Substitutions in an antibody against a SLAP domain-containing protein

The starting design is an antibody Fv modelled against a SLAP domain-containing protein from Lactobacillus delbrueckii, possibly just one domain of it. All three heavy-chain CDR loops meet the target, helped by the third light-chain loop.

Target sequence: MLKKVLQAGYNSFISASNVDGTTRTLKKNAYVYKKSKGKAVRYKNSVLKQNSQQQTYGSAVSIKGKKYYIIGVGKYIAKSDFK

Starting design: VH: QVQLVQSGAEVKKPGSSVKVSCKASGGTFSNVDIGWVRQAPGQGLEWVGSVIPDYDDANYARKFQGRVTITADKSSNIAYMELTSLRFEDTAVYYCARERYSFKSGYPLVATTYIDVWGQGTTVTVSS VL: QSALTQPPSASGSPGQSVTISCTGTYNDIGLGNSASWYQQHAGKVPKLMIFEVSKRPSGVPDRFSGSKSGNTASLTVSGLQAEDEADYYCSSSDQIKETMVFGGGTKLTVL

Here is the predicted structure of the unmutated complex.
């Protein structure tokens, strides 16, 4: 079932099918990325700790051939950084 | 302790440009943005914009979009704000600012940003 | 126009408590813990008083406290002292636009 993923103020309709999110665990420290001109660019000097939990939305998406999970509005973590 | 030291006061004519510098001492630009906040005489604080030093990736308040450029040079620990097409209402004190941020795990990911270090301010006066 | 709404003034007598409000939107104050507060004495640079809604930097007295409810952040100054007379600005981050925004400021007078 498709649902709005985030409240309207996020401009937050994500077309991914799992709008309630999936809780996943990081297997290593991970960067947060944003998409800029079609490329994944590190969002600030972000680092999320190994073994922390993060909700992902929908299936992994491809950015320049690498797979990422959506974790917020325009925010991504590499699929390979999850258990 | 980190200090932000700004370039000196400037007097400019309408239509010209100004470039203010901000040098960090006692630390580096690691895990921070470098921002600029201005305050016109008798007025409140107004965020101009900021830059992520590693990516030269900047965000600007809408009213300054197209007139402002904010850059940083990591190797020298110097950030710059250039404001073009100066108007009388651009007369203000311009503060550089260290914008701290952290990421809180949760739904959805939310960044928390605040200014923990302010420069001494650079007075820019626009007069004919 | 400031993106966050503060009352232009507030006042109290020594020893009283004063609360200053800061109303924004769901995209800034309403999301996460992004509200912060700055004190500015006349002719001085601003000073961080509260960050992440309710945290105090080292050196800020515990009579300064912060909270939020919905889209409104609040700064409470208890045990009001003459030195608390200053301008107070709230700030937040718009999570969609990726910009920082300030309130218009509140002039706090100690009577």
């Amino acid at each position: 079932m498709l649902k709005k993923v985030l409240q309207a103020g996020y401009n937050s309709f994500i077309s991914a099918s799992n709008v309630d999110g999936t809780t996943r665990t990081l297997k290593k420290n991970a960067y947060v990325y944003k998409k800029s001109k079609g490329k994944a660019v590190r969002y600030k000097n972000s680092v999320l700790k190994q073994n922390s939990q993060q909700q992902t939305y929908g299936s992994a998406v491809s950015i320049k051939g690498k797979k990422y999970y959506i974790i917020g509005v325009g925010k991504y973590i590499a699929k390979s950084d999850f258990k | 302790q980190v200090q932000l030291v700004q370039s000196g006061a400037e007097v400019k004519k309408p239509g010209s440009s100004v470039k203010v510098s901000c040098k960090a001492s006692g630390g580096t630009f690691s895990n921070v943005d470098i921002g600029w906040v201005r305050q016109a005489p008798g007025q409140g604080l107004e965020w101009v914009g900021s830059v992520i030093p590693d990516y030269d990736d900047a965000n600007y308040a809408r009213k300054f979009q197209g007139r402002v450029t904010i850059t940083a040079d990591k190797s020298s620990n110097i950030a710059y704000m250039e404001l073009t097409s100066l108007r009388f209402e651009d007369t203000a004190v311009y503060y550089c600012a260290r914008e701290r941020y952290s990421f809180k795990s949760g739904y959805p990911l939310v960044a928390t940003t605040y200014i923990d270090v302010w420069g001494q301010g650079t007075t820019v006066t626009v007069s004919s | 126009q400031s993106a966050l709404t503060q009352p232009p003034s507030a006042s109290g007598s020594p020893g009283q408590s004063v609360t200053i409000s800061c109303t924004g939107t769901y995209n800034d104050i309403g999301l996460g813990n992004s509200a912060s507060w700055y004190q500015q004495h006349a002719g001085k640079v601003p000073k961080l008083m509260i960050f992440e809604v309710s945290k105090r930097p080292s050196g800020v007295p515990d009579r300064f406290s912060g909270s939020k409810s919905g889209n409104t952040a609040s700064l409470t100054v208890s045990g009001l002292q003459a030195e608390d007379e200053a301008d107070y600005y709230c700030s937040s981050s718009d999570q969609i636009k990726e910009t920082m925004v300030f309130g218009g400021g509140t002039k706090l007078t100690v009577l």

Nothing here is measured in a lab: the structures are predictions, and every outcome is a model's judgment of the interface. Residues are numbered sequentially along each chain.

Heavy-chain D33 and D57 form salt bridges with target K44 and K34 respectively, and light-chain E98 pairs with target K34 and K75. The long CDR-H3 sets heavy-chain L109 against target V32, L48 and I71. Each candidate is made from, and compared with, the current lead, which at first is this design.

What happens with heavy-chain N31R/I52P/P108D, whose original residues rest on target N45, K44 and L6 respectively? The model finds binding less likely and cannot place the antibody reliably. Proline may distort CDR-H2 and aspartate may suit a leucine neighbour poorly, but the effects cannot be separated.

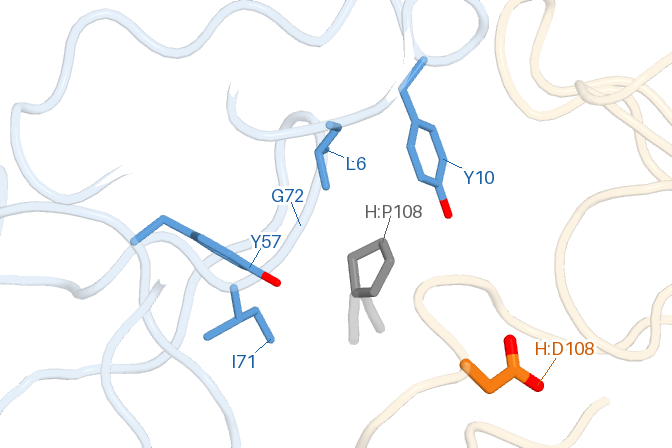
Heavy-chain P108D is overlaid on the earlier pose near target L6, Y57 and I71, with the old side chain gray, the new one orange and target residues blue. Each close-up shows one of several predicted models, with close polar atoms joined by dashes; the text goes by what most predictions agree on, which may be fewer bonds.

How does heavy-chain D54N with light-chain E98N fare, where D54 grazes target N45 and E98 pairs with target K34 and K75? This candidate is less likely to bind, by the model, and has no dependable pose. Removing negative charge beside a lysine-rich surface is a plausible cause.

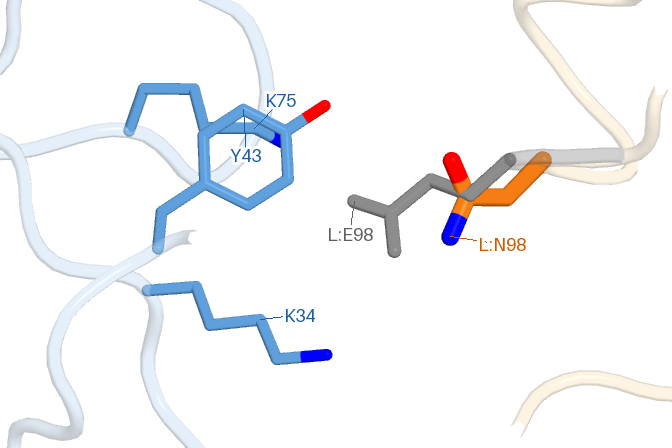
Light-chain E98N is overlaid on the earlier pose beside target K34, Y43 and K75.

What about heavy-chain I52Y/A58T, where I52 lies against target K44 and A58 has no lasting contact? Binding becomes more likely in the model, and this is now the current lead. Y52 keeps the K44 contact and hydrogen-bonds to both the backbone and side chain of target N45. Since T58 still makes no lasting contact, the tyrosine is the likelier contributor, though it is not tested alone.

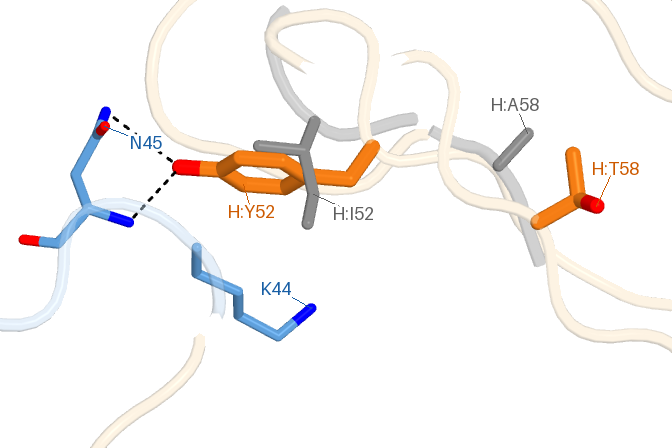
Heavy-chain I52Y/A58T is shown with target K44 and N45.

What follows from heavy-chain D33Q with light-chain I96V, given that D33 pairs with target K44 and I96 now touches target V5 and A8? The predicted chance of binding falls, and the pose is uncertain. Glutamine cannot keep a salt bridge and valine offers less nonpolar surface, so either may be responsible.

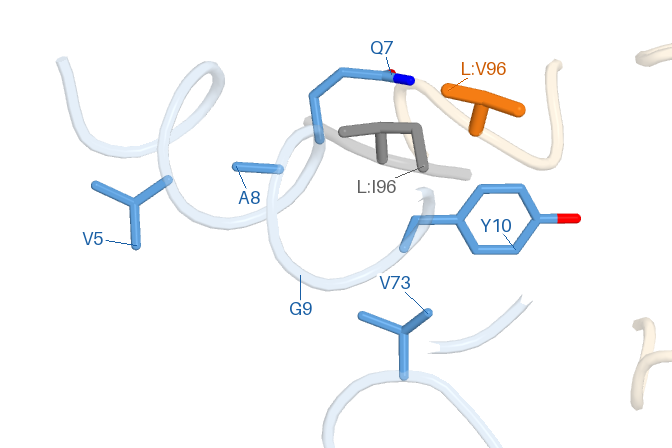
Light-chain I96V is shown near target V5, A8, Y10 and V73.

How does heavy-chain Y52W/N59Q compare, when Y52 engages target K44 and N45 and N59 only brushes target K34? By the model, it is less likely to bind. W52 lies against target R42, Y43 and K44 but makes no hydrogen bonds to N45, while Q59 remains marginal. This suggests that tyrosine's hydroxyl is worth more here than a larger ring.

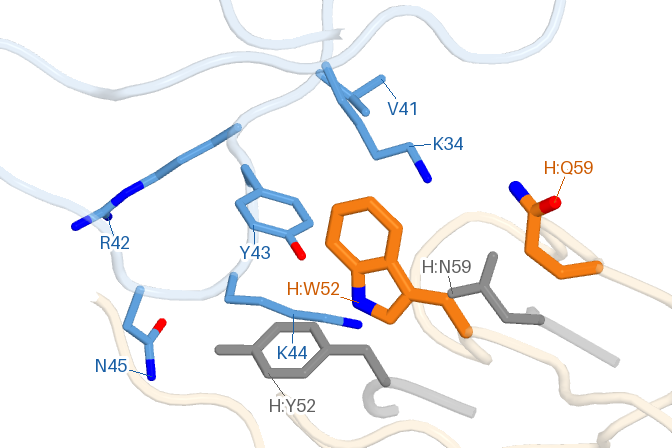
Heavy-chain Y52W/N59Q appears with target K34, R42, Y43, K44 and N45.

What does heavy-chain F103Y/Y107R do, with F103 resting on target Y43 and S46, and Y107 on target Q54 and Q55? The model rates it more likely to bind, so both substitutions join the current lead. Y103 touches target S46 and L48 and hydrogen-bonds to the backbone of target V47, while R107 keeps the Q55 contact. Light-chain Q95 also reaches target V73. The added hydroxyl may help anchor the loop, although arginine could share the credit.

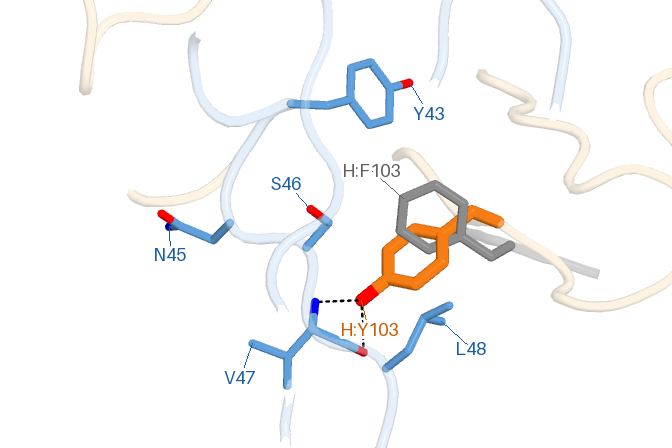
Heavy-chain F103Y is shown beside target Y43, S46, V47 and L48.

What comes of heavy-chain D57N/P108L, where D57 pairs with target K34 and P108 now sits against target Y57 and G72? Binding is far less likely by the model, with no reliable pose. Losing the salt bridge is one possible reason, but this pair cannot distinguish it from an effect of leucine.

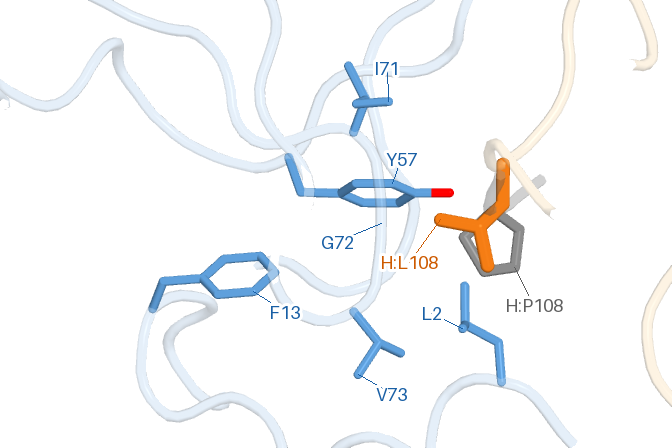
Heavy-chain P108L is shown near target Y57, I71 and G72.

And if heavy-chain D57N comes with light-chain E98D, when both original acids pair with target K34 and E98 also reaches target K75? The model makes this candidate far less likely to bind. N57 merely skims target V41 and R42, and the shorter D98 keeps K34 but loses K75. Heavy-chain Y55 also loses a hydrogen bond to target N45. Reduced charge pairing probably contributes.

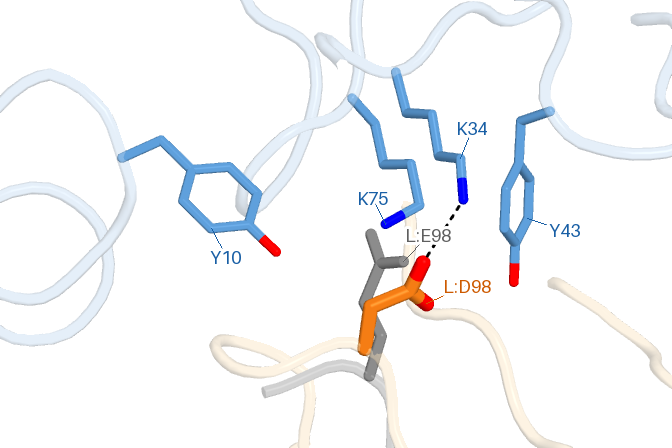
Light-chain E98D appears with target Y10, K34, Y43 and K75.

How about heavy-chain D57N/P108L/A111V, replacing the partner of target K34, the proline on target Y57 and G72, and the alanine on target Y43? Its modelled likelihood of binding drops sharply, leaving no trustworthy pose. D57N is common to this and the previous two candidates, which casts suspicion on it.

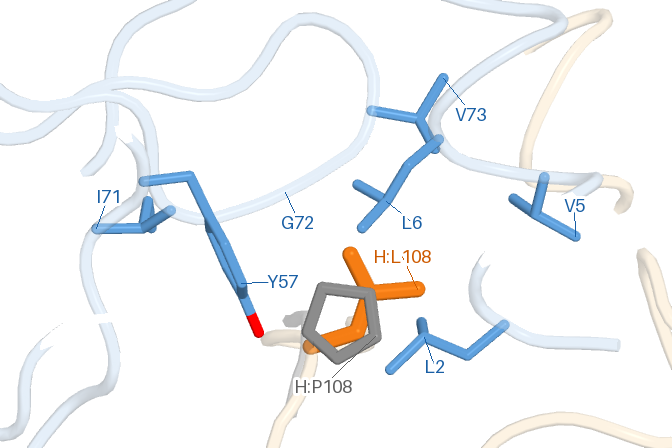
Heavy-chain P108L is shown among target L6, Y57, I71 and G72.

What is the effect of heavy-chain Y101M with light-chain Y26W, where Y101 touches target K44 and hydrogen-bonds to the target N45 backbone, and Y26 has no regular contact? Binding is predicted to be far less likely. M101 lies against target Y43 and K44 without the hydrogen bond, and heavy-chain Y55 loses its own bond to N45. W26 gains contact with target K4 and V5, but added packing apparently does not make up for the lost polar contacts.

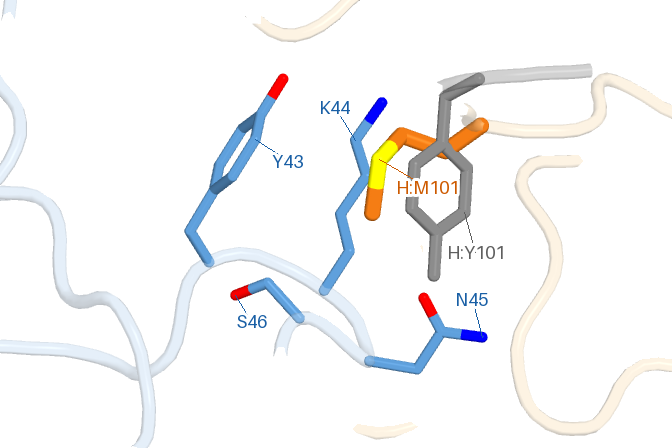
Heavy-chain Y101M is shown beside target Y43, K44, N45 and S46.

Where does heavy-chain K104R/P108L/A111V land, given that K104 has no lasting contact, P108 meets target Y57 and G72, and A111 meets target Y43? It is more likely to bind, by the model, and becomes the current lead. L108 keeps proline's contacts, adds target L6 and hydrogen-bonds through its backbone to target Y57. V111 stays on Y43, R104 remains unengaged, and heavy-chain G106 and R107 gain backbone hydrogen bonds to target Q55 and Q54 respectively. The loop seems better seated. The same P108L/A111V pair fares badly alongside D57N, which further implicates the loss of that aspartate.

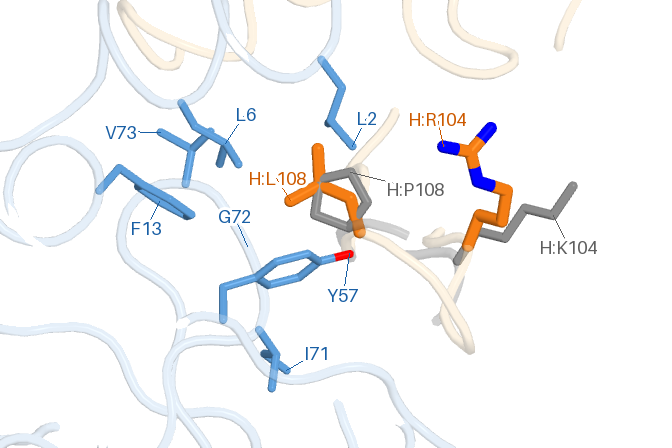
Heavy-chain K104R/P108L is shown with target L6, Y57, I71 and G72.

What happens with heavy-chain D57W and light-chain I96N, when D57 pairs with target K34 and I96 now rests on target V5 and V73? The model judges binding far less likely and settles on no convincing pose. A lost charge pair and a polar amide facing two valines could both be costly.

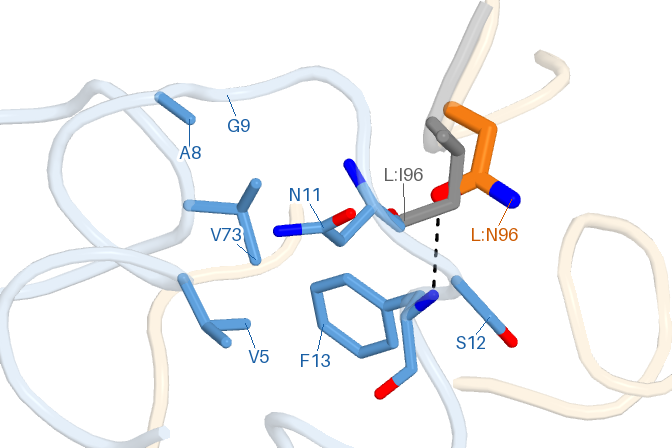
Light-chain I96N appears near target V5, A8 and V73.

How does heavy-chain D33G/G106Q fare, where D33 pairs with target K44 and the G106 backbone hydrogen-bonds to target Q54 and Q55? The predicted chance of binding falls steeply. The antibody shifts, G33 has no stable contact and Q106 only grazes Q55. Heavy-chain Y101 and Y103 lose their bonds to the target backbone, despite some new contacts nearby. The missing charge or a loop that needs glycine's flexibility could explain this.

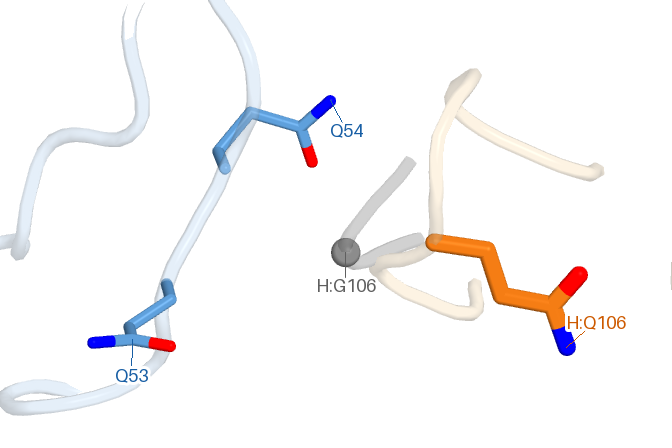
Heavy-chain G106Q is shown with target Q53 and Q54.

What of heavy-chain D57Q/Y101T with light-chain L31G, where D57 pairs with target K34, Y101 engages target K44 and N45, and L31 brushes target V5? This candidate is far less likely to bind in the model, and its placement is unresolved. No new contacts can be read, but removing the acid and the aromatic ring seems more consequential than losing the marginal leucine.

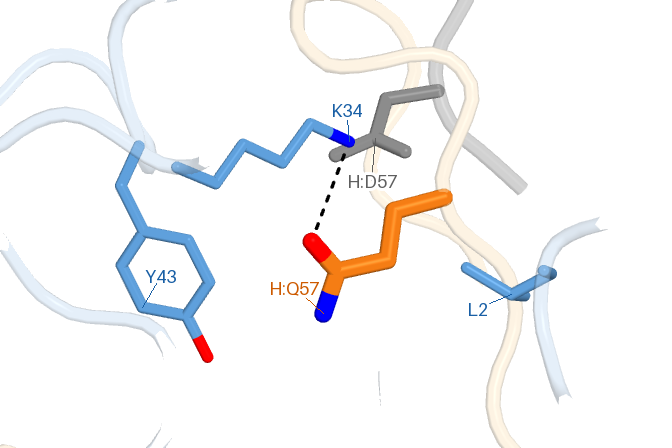
Heavy-chain D57Q is shown with target L2, K34 and Y43.

What does heavy-chain Y55E/S105N bring, with Y55 lying against target R42 and K44, and S105 against target L48? By the model, binding becomes far less likely. E55 touches R42 without a salt bridge, and N105 only skims target L48 and Q54. Heavy-chain Y101, Y103 and G106 lose hydrogen bonds, although heavy-chain R107 and light-chain E98 gain polar contacts. Placing an acid near basic residues is apparently not enough, and either substitution may disturb the fit.

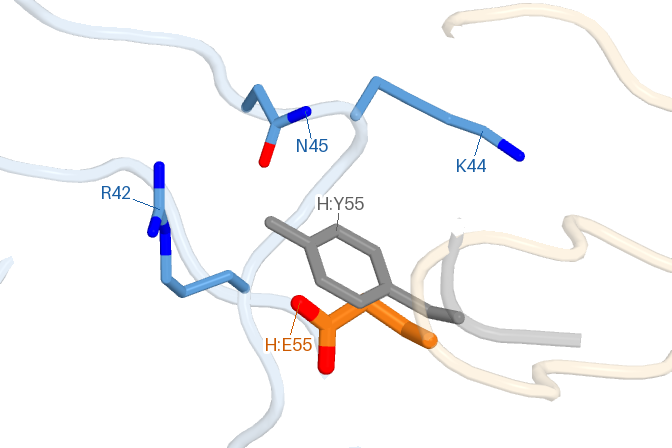
Heavy-chain Y55E appears beside target R42, K44 and N45.

The best design overall carries heavy-chain I52Y/A58T/F103Y/K104R/Y107R/P108L/A111V and an unchanged light chain. The model finds it far more likely to bind than the start, with moderate confidence in its interface.

Final design: VH: QVQLVQSGAEVKKPGSSVKVSCKASGGTFSNVDIGWVRQAPGQGLEWVGSVYPDYDDTNYARKFQGRVTITADKSSNIAYMELTSLRFEDTAVYYCARERYSYRSGRLLVVTTYIDVWGQGTTVTVSS VL: QSALTQPPSASGSPGQSVTISCTGTYNDIGLGNSASWYQQHAGKVPKLMIFEVSKRPSGVPDRFSGSKSGNTASLTVSGLQAEDEADYYCSSSDQIKETMVFGGGTKLTVL

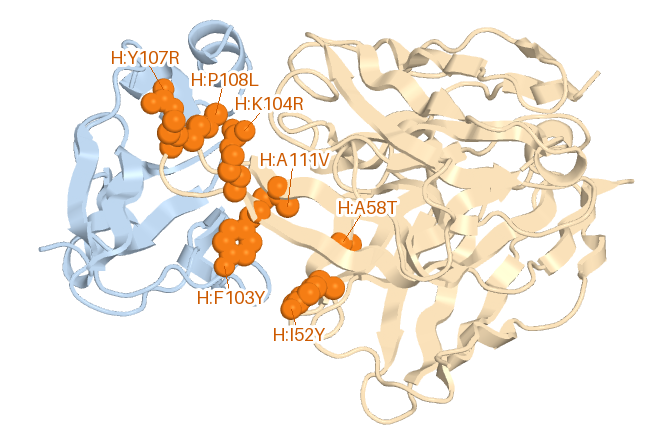
The final complex shows the target in pale blue and the antibody in pale orange, with substituted side chains as orange spheres.

Against this target, the predictions favor acids at heavy-chain 33 and 57 and light-chain 98, facing target K44, K34 and K75 respectively. They favor tyrosines at heavy-chain 52, 101 and 103, which combine packing with hydrogen bonds to the target backbone at N45 and V47, and another at heavy-chain 55 against target R42 and K44. In CDR-H3, they favor a small residue at 105, glycine at 106 beside target Q54 and Q55, and nonpolar side chains at 108, 109 and 111 against target L6, I71 and Y43. Light-chain I96 adds nonpolar contact with target V5 and V73.

The predictions disfavor neutralizing or shortening those acids, trading the tyrosines for other side chains, enlarging the glycine, and putting polar groups on the nonpolar patches. Because every candidate combines substitutions, these preferences for single positions remain inferences.